# Editing a nanobody against an acylphosphatase

Our target is an acylphosphatase from the Parcubacteria group, possibly a single domain of it: MRKRVKIRVFGRVQGVFFRTNAKTLAQELALSGWVRNKPDGSVGIEVEGDVTALSQFFDWCKQGTRYAKVERIESQEIPCEYSKDFCIL

We start from this nanobody, numbered sequentially along its chain: QVQLQESGGGLVQPGGSLRLSCAASGSTSGINLYGWYRQAPGKQRELVAAITSGGYPVYADSVKGRFTISRDNAKNTVYLQMNSLKPEDTAVYYCTALDLYYGARYWGQGTQVTVSS

Co-folded model of the target and the binder:
Amino acid sequence: MRKRVKIRVFGRVQGVFFRTNAKTLAQELALSGWVRNKPDGSVGIEVEGDVTALSQFFDWCKQGTRYAKVERIESQEIPCEYSKDFCIL
Amino acid sequence: QVQLQESGGGLVQPGGSLRLSCAASGSTSGINLYGWYRQAPGKQRELVAAITSGGYPVYADSVKGRFTISRDNAKNTVYLQMNSLKPEDTAVYYCTALDLYYGARYWGQGTQVTVSS
């Protein structure tokens, strides 16, 4: 089953390799979408693919990288775009 | 540090089967995902299959239905069962491990798989 999810990650999550590792994991899980830093210090993500792969990706977002401190995550299902690649914006 | 050792490559006729193994050693408890990449001469390295620590497999479209990735967590070993092999599967197959907490990716040395008459 294919879904698309909008995720917002709050905490000390910029400048800690969060986006680079998110892209790496998304590509390995055959997920598409994008990740970017937001002006308020959070990381914004849209990620699309198989629901089980999305669950694995979301679980990693809760942990983050060694240098990250993930304090809160917001998520929302959104319509699929049937995108093919995962990019850092 | 994680070390990866591949085995099981070789020469096989079209339609044949091989099973690749990748034994992982070192600090393996933090690995998020293991995988197999392959690289044919003159081509870019491409993902073949991956498996998460929870056992969720992912396959490239070109191998779906023919290859099966699995892991034995107790032995820290990942397997790639390759059935119905085609000449287009000829490549060096690399085991990889991904630790997203430390931002590290590890590679094995590669094992040659050759499918020809």

Every structure and binding outcome here is a computational prediction, and none has been measured.

## Trial 1: T52A/P57I/D99L/Y101F

We begin with T52A/P57I/D99L/Y101F. The binder's T52 hydrogen-bonds to target Q56, its Y101 lies against target Q63, T65 and R66, and its P57 and D99 make no lasting contact.

Together, the edits are predicted to strengthen binding, and this becomes the parent sequence, our running best. F101 keeps the tyrosine's contacts, including a backbone hydrogen bond with target R66, so the hydroxyl looks dispensable. A52 only grazes the target, but binder G54 now bonds to target Q56 through its backbone, while binder Y56 loses its hydrogen bond to target D50. We cannot credit any single edit.

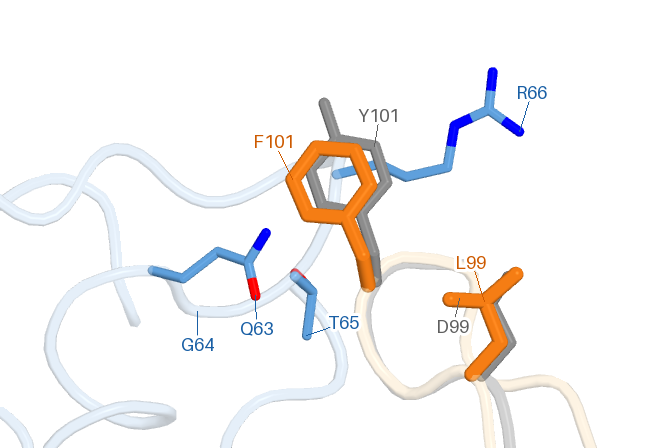
Y101F and D99L with target Q63, G64, T65 and R66, showing old side chains in gray, new ones in orange and target residues in blue. Dashes in these pictures mark polar contacts in a single prediction; the text counts only contacts that most of the models share.

## Trial 2: S53T/R105H

Next comes S53T/R105H. Binder S53 brushes target Q56, while R105, in CDR3, forms a salt bridge with target E28.

Predicted affinity falls sharply. H105 hydrogen-bonds to target E28 and touches T24, T53 makes no consistent contact, and binder G54 loses its bond. Giving up the charge pair is a plausible cause, though either edit could contribute.

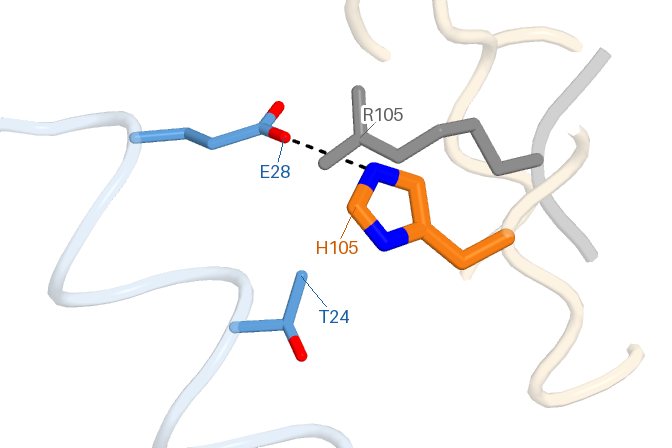
R105H beside target T24 and E28.

## Trial 3: L33Y

In CDR1, L33Y puts an aromatic ring in place of a leucine resting on target E28.

The variant scores far below the parent sequence. No reliable binding arrangement emerges, so we can only suspect that tyrosine is too bulky to sit against this helix.

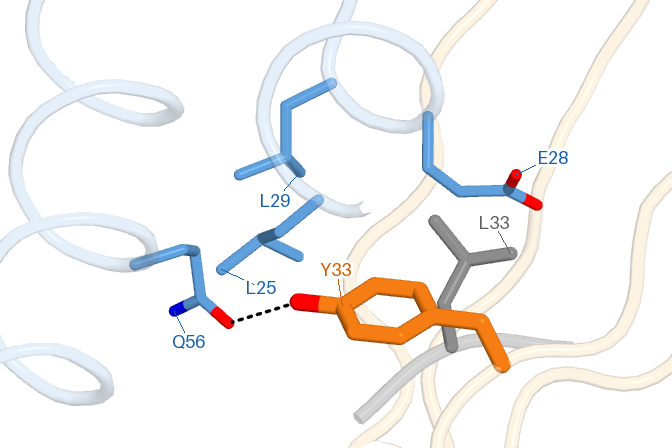
L33Y with target L25, E28, L29 and Q56.

## Trial 4: L33V

What about L33V, which shortens that same leucine beside target E28?

This is predicted to boost binding, and we carry it forward. Valine still touches E28, so the contacts don't explain the gain, although a compact side chain may fit more easily.

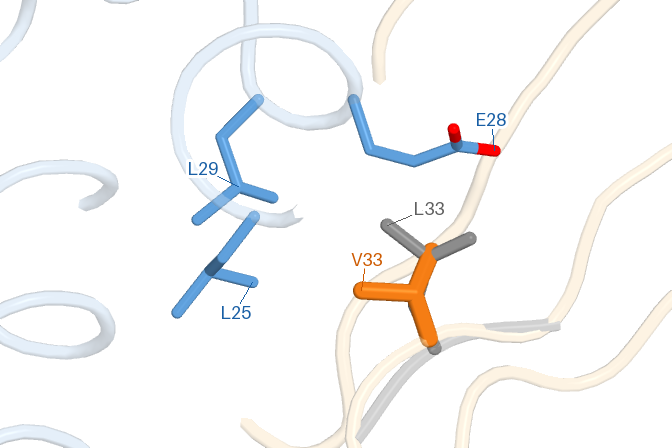
L33V with target L25, E28 and L29.

## Trial 5: L98K

L98K brings a positive charge to a CDR3 position where leucine sits against target T24 and E28.

The design is predicted to bind far worse, and its placement on the target becomes uncertain. Despite the nearby glutamate, partly burying a charge probably costs more than any pairing could repay.

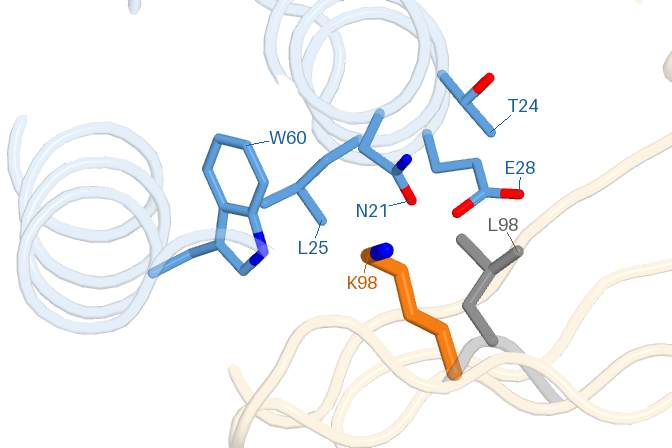
L98K among target N21, T24, L25, E28 and W60.

## Trial 6: Y56Q

Over in CDR2, Y56Q replaces a tyrosine that lies across target L29, D50, T52 and A53.

Predicted affinity falls steeply, leaving no dependable structure to inspect. A flexible, polar glutamine presumably cannot cover this patch as a broad ring does.

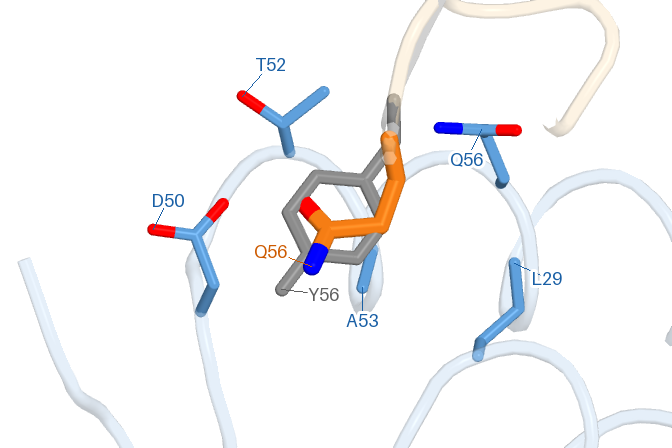
Binder edit Y56Q with target L29, D50, T52, A53 and Q56.

## Trial 7: S53H/L98K

S53H/L98K changes the serine that skims target Q56, along with the leucine against target T24 and E28.

The pair scores far below the parent sequence, and the complex cannot be modelled with confidence. L98K alone does the same, so we learn little about the histidine.

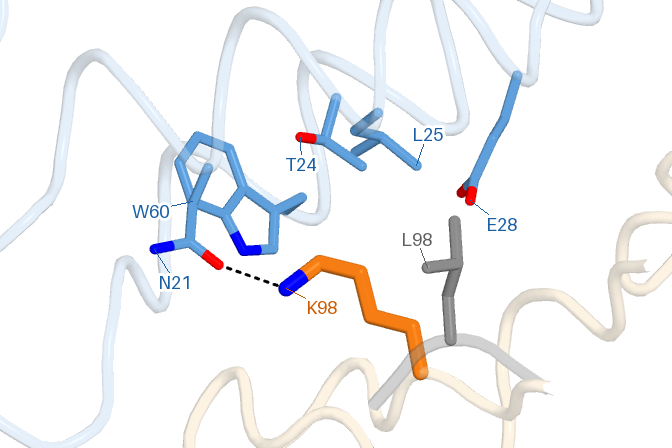
L98K with target N21, T24, L25, E28 and W60.

## Trial 8: Y102R

Now consider Y102R, at a CDR3 tyrosine that leans on target R66.

It is predicted to weaken binding. R102 only grazes target G64, T65 and R66, and the nanobody shifts: its G54 loses the bond to target Q56, and its L98 trades target T24 and E28 for L25. Repulsion between the arginines is a likely reason.

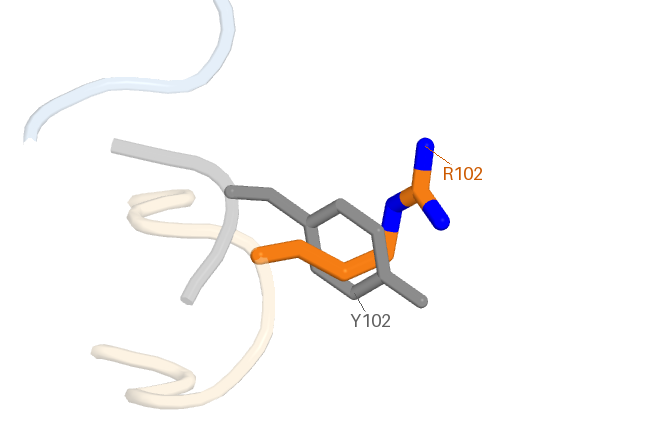
Y102R, with the old binder overlaid on the new pose and no target residue near enough to draw.

## Trial 9: F101L

F101L removes the ring that spans target Q63, T65 and R66, while keeping the position hydrophobic.

This variant is predicted to bind worse. Leucine retains the backbone bond and packing with R66 but no longer covers Q63 or T65, which suggests that the ring's reach matters.

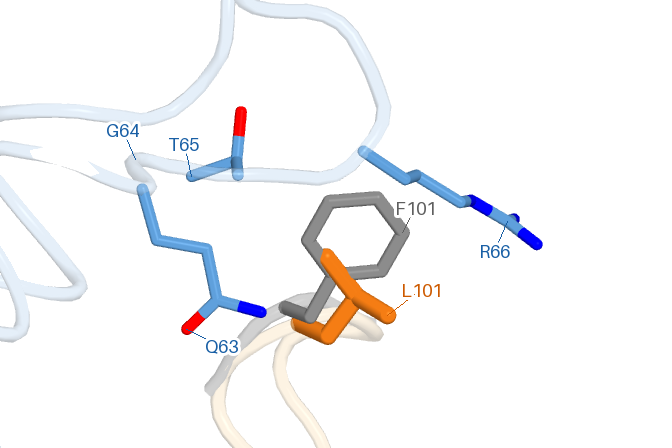
F101L beside target Q63, G64, T65 and R66.

## Trial 10: Y102A

With Y102A, the side chain resting on target R66 shrinks to a methyl group.

Predicted affinity falls. Alanine hardly reaches R66, and the binder's framework Y37 loses its packing against target E28. The edit seems to remove useful contact and offer nothing in exchange.

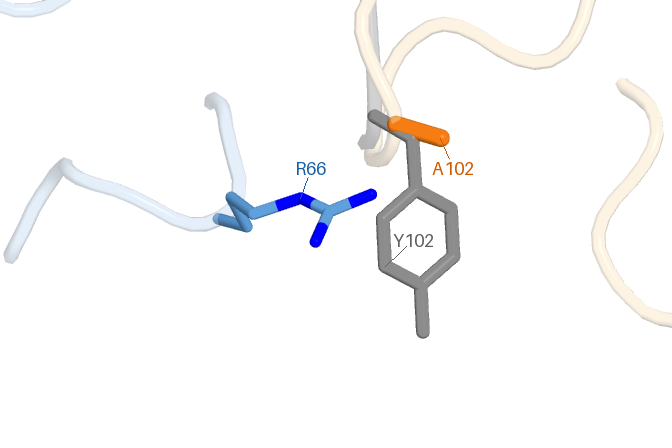
Y102A beside target R66.

## Trial 11: L100W/F101I

L100W/F101I alters neighbours in CDR3. L100 nestles among target N21, T24, L25 and W60, while F101 covers target Q63, T65 and R66.

The combination is predicted to diminish binding greatly. W100 sits against target Q56, D59 and W60 instead, and I101 merely brushes Q63, without the backbone bond to R66. Tryptophan may be too large for the leucine's niche, but losing the ring at 101 could also be responsible.

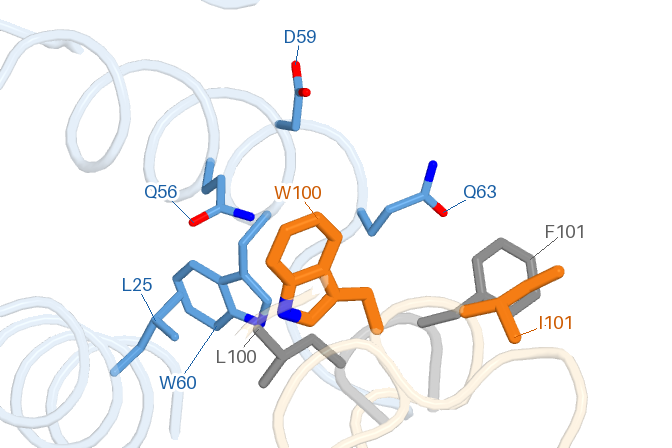
L100W/F101I with target L25, Q56, D59, W60 and Q63, the old binder overlaid on the new pose.

## Trial 12: A52L/Y56H/L98F/F101I

A52L/Y56H/L98F/F101I reaches across the interface. Binder A52 lightly touches target L29 and Q56, and Y56 covers the patch around target L29. Binder L98 meets target T24 and E28, and F101 lies along target Q63, T65 and R66.

The result scores far below the parent sequence, with no trustworthy placement. Several hydrophobic contacts are probably disturbed at once, and we cannot apportion the blame.

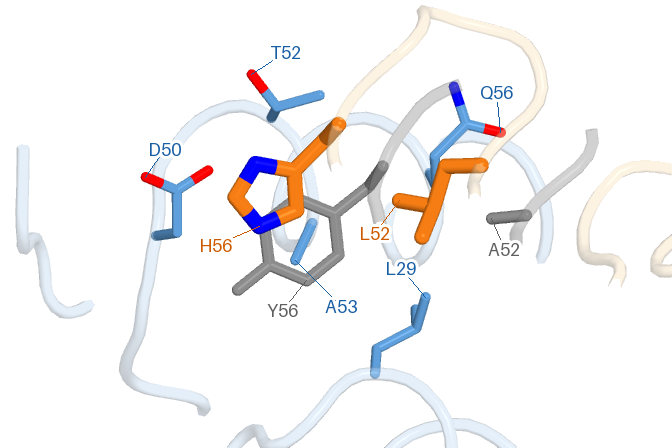
Y56H and A52L with target L29, D50, T52, A53 and Q56.

## Trial 13: L100M

L100M substitutes an unbranched side chain for the leucine among target N21, T24, L25 and W60.

The edit is predicted to weaken binding. Methionine keeps those neighbours except T24. Perhaps the branched, less flexible leucine fills this space more snugly.

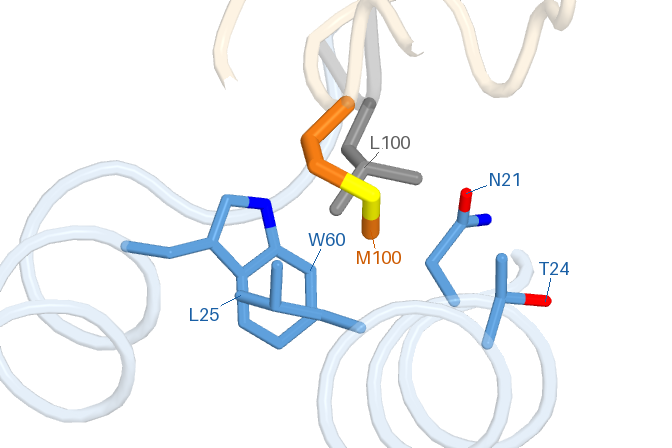
L100M among target N21, T24, L25 and W60.

## Trial 14: G103L

G103L adds a hydrophobic side chain where a CDR3 glycine scarcely reaches target N21.

Predicted binding is essentially unchanged, so the parent sequence remains that of trial 4. L103 meets target F17, T65 and Y67, but binder Y37 and L98 lose their packing against target E28. The gains and losses may cancel.

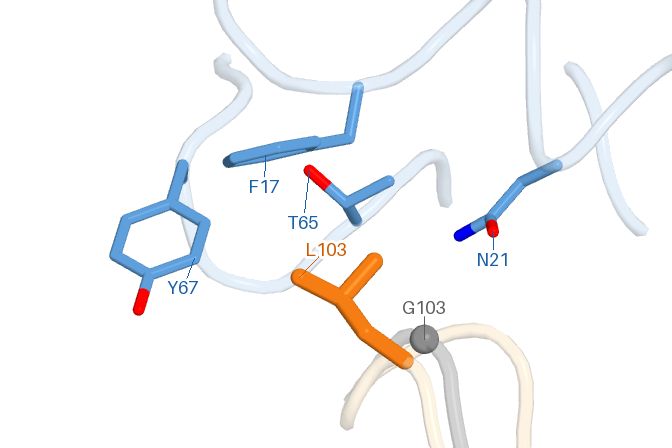
G103L with target F17, N21, T65 and Y67.

## Trial 15: G103S

At that same glycine near target N21, G103S supplies a small polar side chain.

Predicted affinity rises, and the edit joins the parent sequence. Serine hydrogen-bonds to N21, as does the backbone of binder L100, although that leucine slips off target T24. Satisfying the asparagine's amide plausibly accounts for the gain.

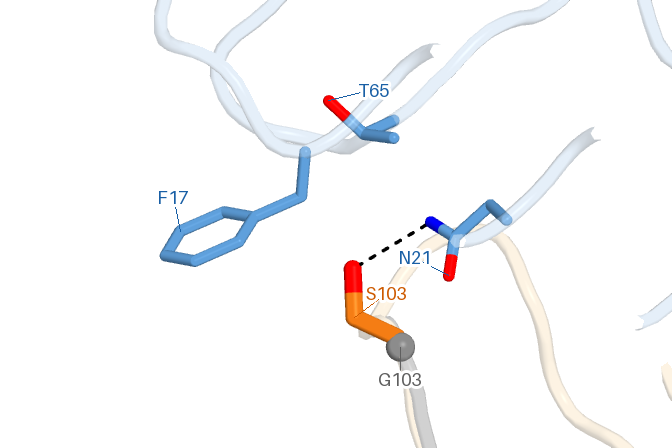
G103S with target F17, N21 and T65.

## Trial 16: F101W/Y102D

F101W/Y102D enlarges the ring over target Q63, T65 and R66, and swaps the tyrosine against R66 for an acid.

This design is predicted to bind better and becomes the parent sequence. W101 preserves the backbone bond and extends its contact to target G64, while D102 forms a salt bridge with R66. Broader coverage and complementary charge could both help, but neither edit is tested alone.

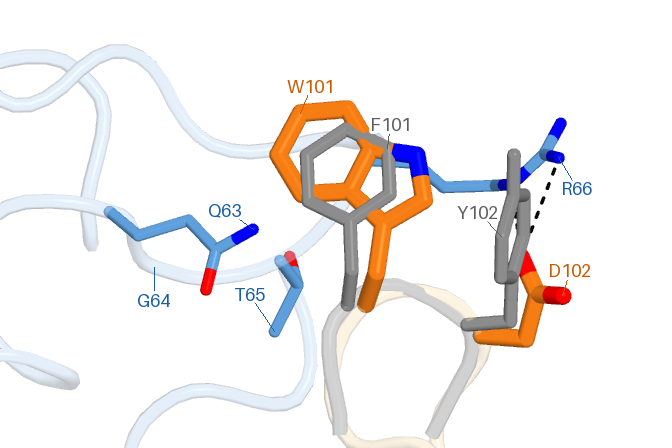
F101W/Y102D with target Q63, G64, T65 and R66.

## Trial 17: V58I

Back in CDR2, V58I adds a carbon to the valine touching target L29 and A30.

It scores below the parent sequence. Isoleucine keeps L29 but loses A30, suggesting that the extra bulk spoils a close fit.

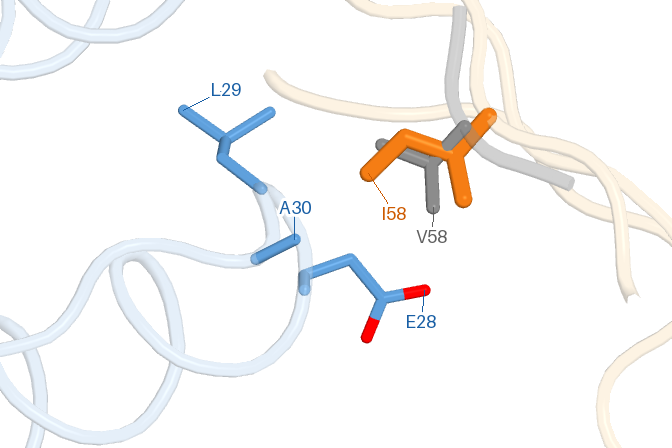
V58I beside target E28, L29 and A30.

## Trial 18: L98I

L98I moves the branch point of the side chain against target T24 and E28.

Predicted affinity holds roughly steady, and leucine stays. Isoleucine has the same partners, while binder L100 regains target T24 and binder V58 loses target A30. Either aliphatic shape appears acceptable here.

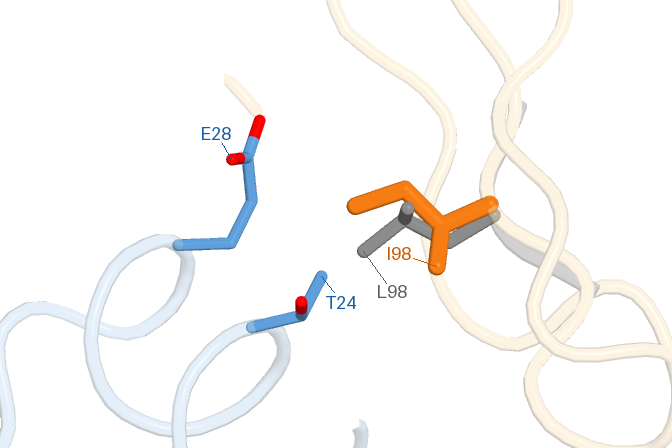
L98I beside target T24 and E28.

## Trial 19: N32S/Y56R/L100N/S103D

Now take N32S/Y56R/L100N/S103D. Binder N32 skims target W60 and Q63, and Y56 covers the patch around target L29. Binder L100 sits among target N21, L25 and W60, and S103 bonds to N21.

These edits are predicted to weaken binding severely, and they are discarded. No convincing complex emerges. Putting charged or polar groups at the hydrophobic contacts is a likely cause, though the individual effects cannot be separated.

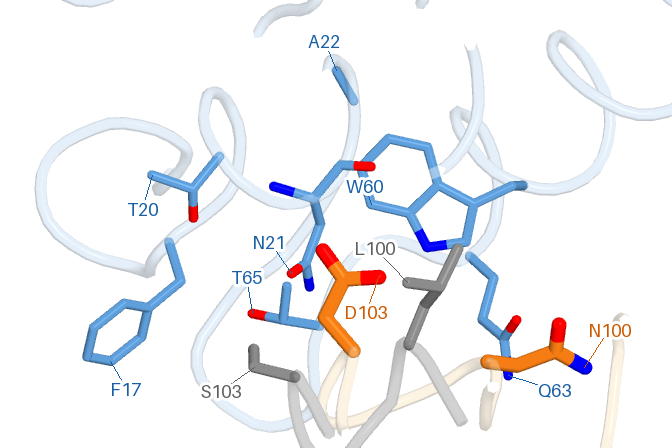
L100N and S103D, overlaid on the earlier design's pose, with target F17, T20, N21, A22, W60, Q63 and T65.

## The final design and what the predictions favor

The best design comes from trial 16. It carries L33V/T52A/P57I/D99L/Y101W/Y102D/G103S and is predicted to bind far better than the starting nanobody, with a confidently modelled interface.

Here is its sequence: QVQLQESGGGLVQPGGSLRLSCAASGSTSGINVYGWYRQAPGKQRELVAAIASGGYIVYADSVKGRFTISRDNAKNTVYLQMNSLKPEDTAVYYCTALLLWDSARYWGQGTQVTVSS

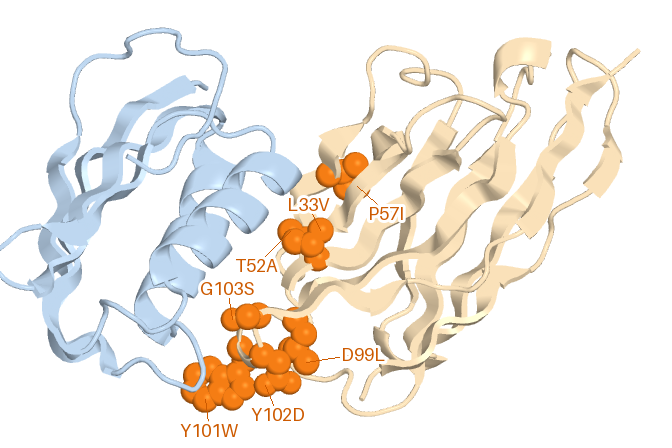
The final complex, with the target in pale blue, the binder in pale orange and side chains that differ from the start as orange spheres.

So what does this target want? Against its helices, the predictions favor hydrophobic side chains of well-matched size: valine at binder positions 33 and 58, leucine or isoleucine at 98, leucine at 100 and tyrosine at 56. Along the target's Q63 to R66 stretch, they favor an aromatic ring at 101, with tryptophan and a neighbouring D102 the best combination tried.

Around that packing, the favored design gives the target's polar groups partners. Binder R105 and Y37 meet target E28, binder D102 pairs with target R66, binder S103 and the L100 backbone bond to target N21, and the binder's G54 backbone bonds to target Q56.

The predictions argue against extra bulk at 33 or 58, lysine at 98, methionine at 100, arginine or alanine at 102, and losing the ring at 56 or 101. Tryptophan at 100 and histidine at 105 also look risky, though each appears only alongside another edit.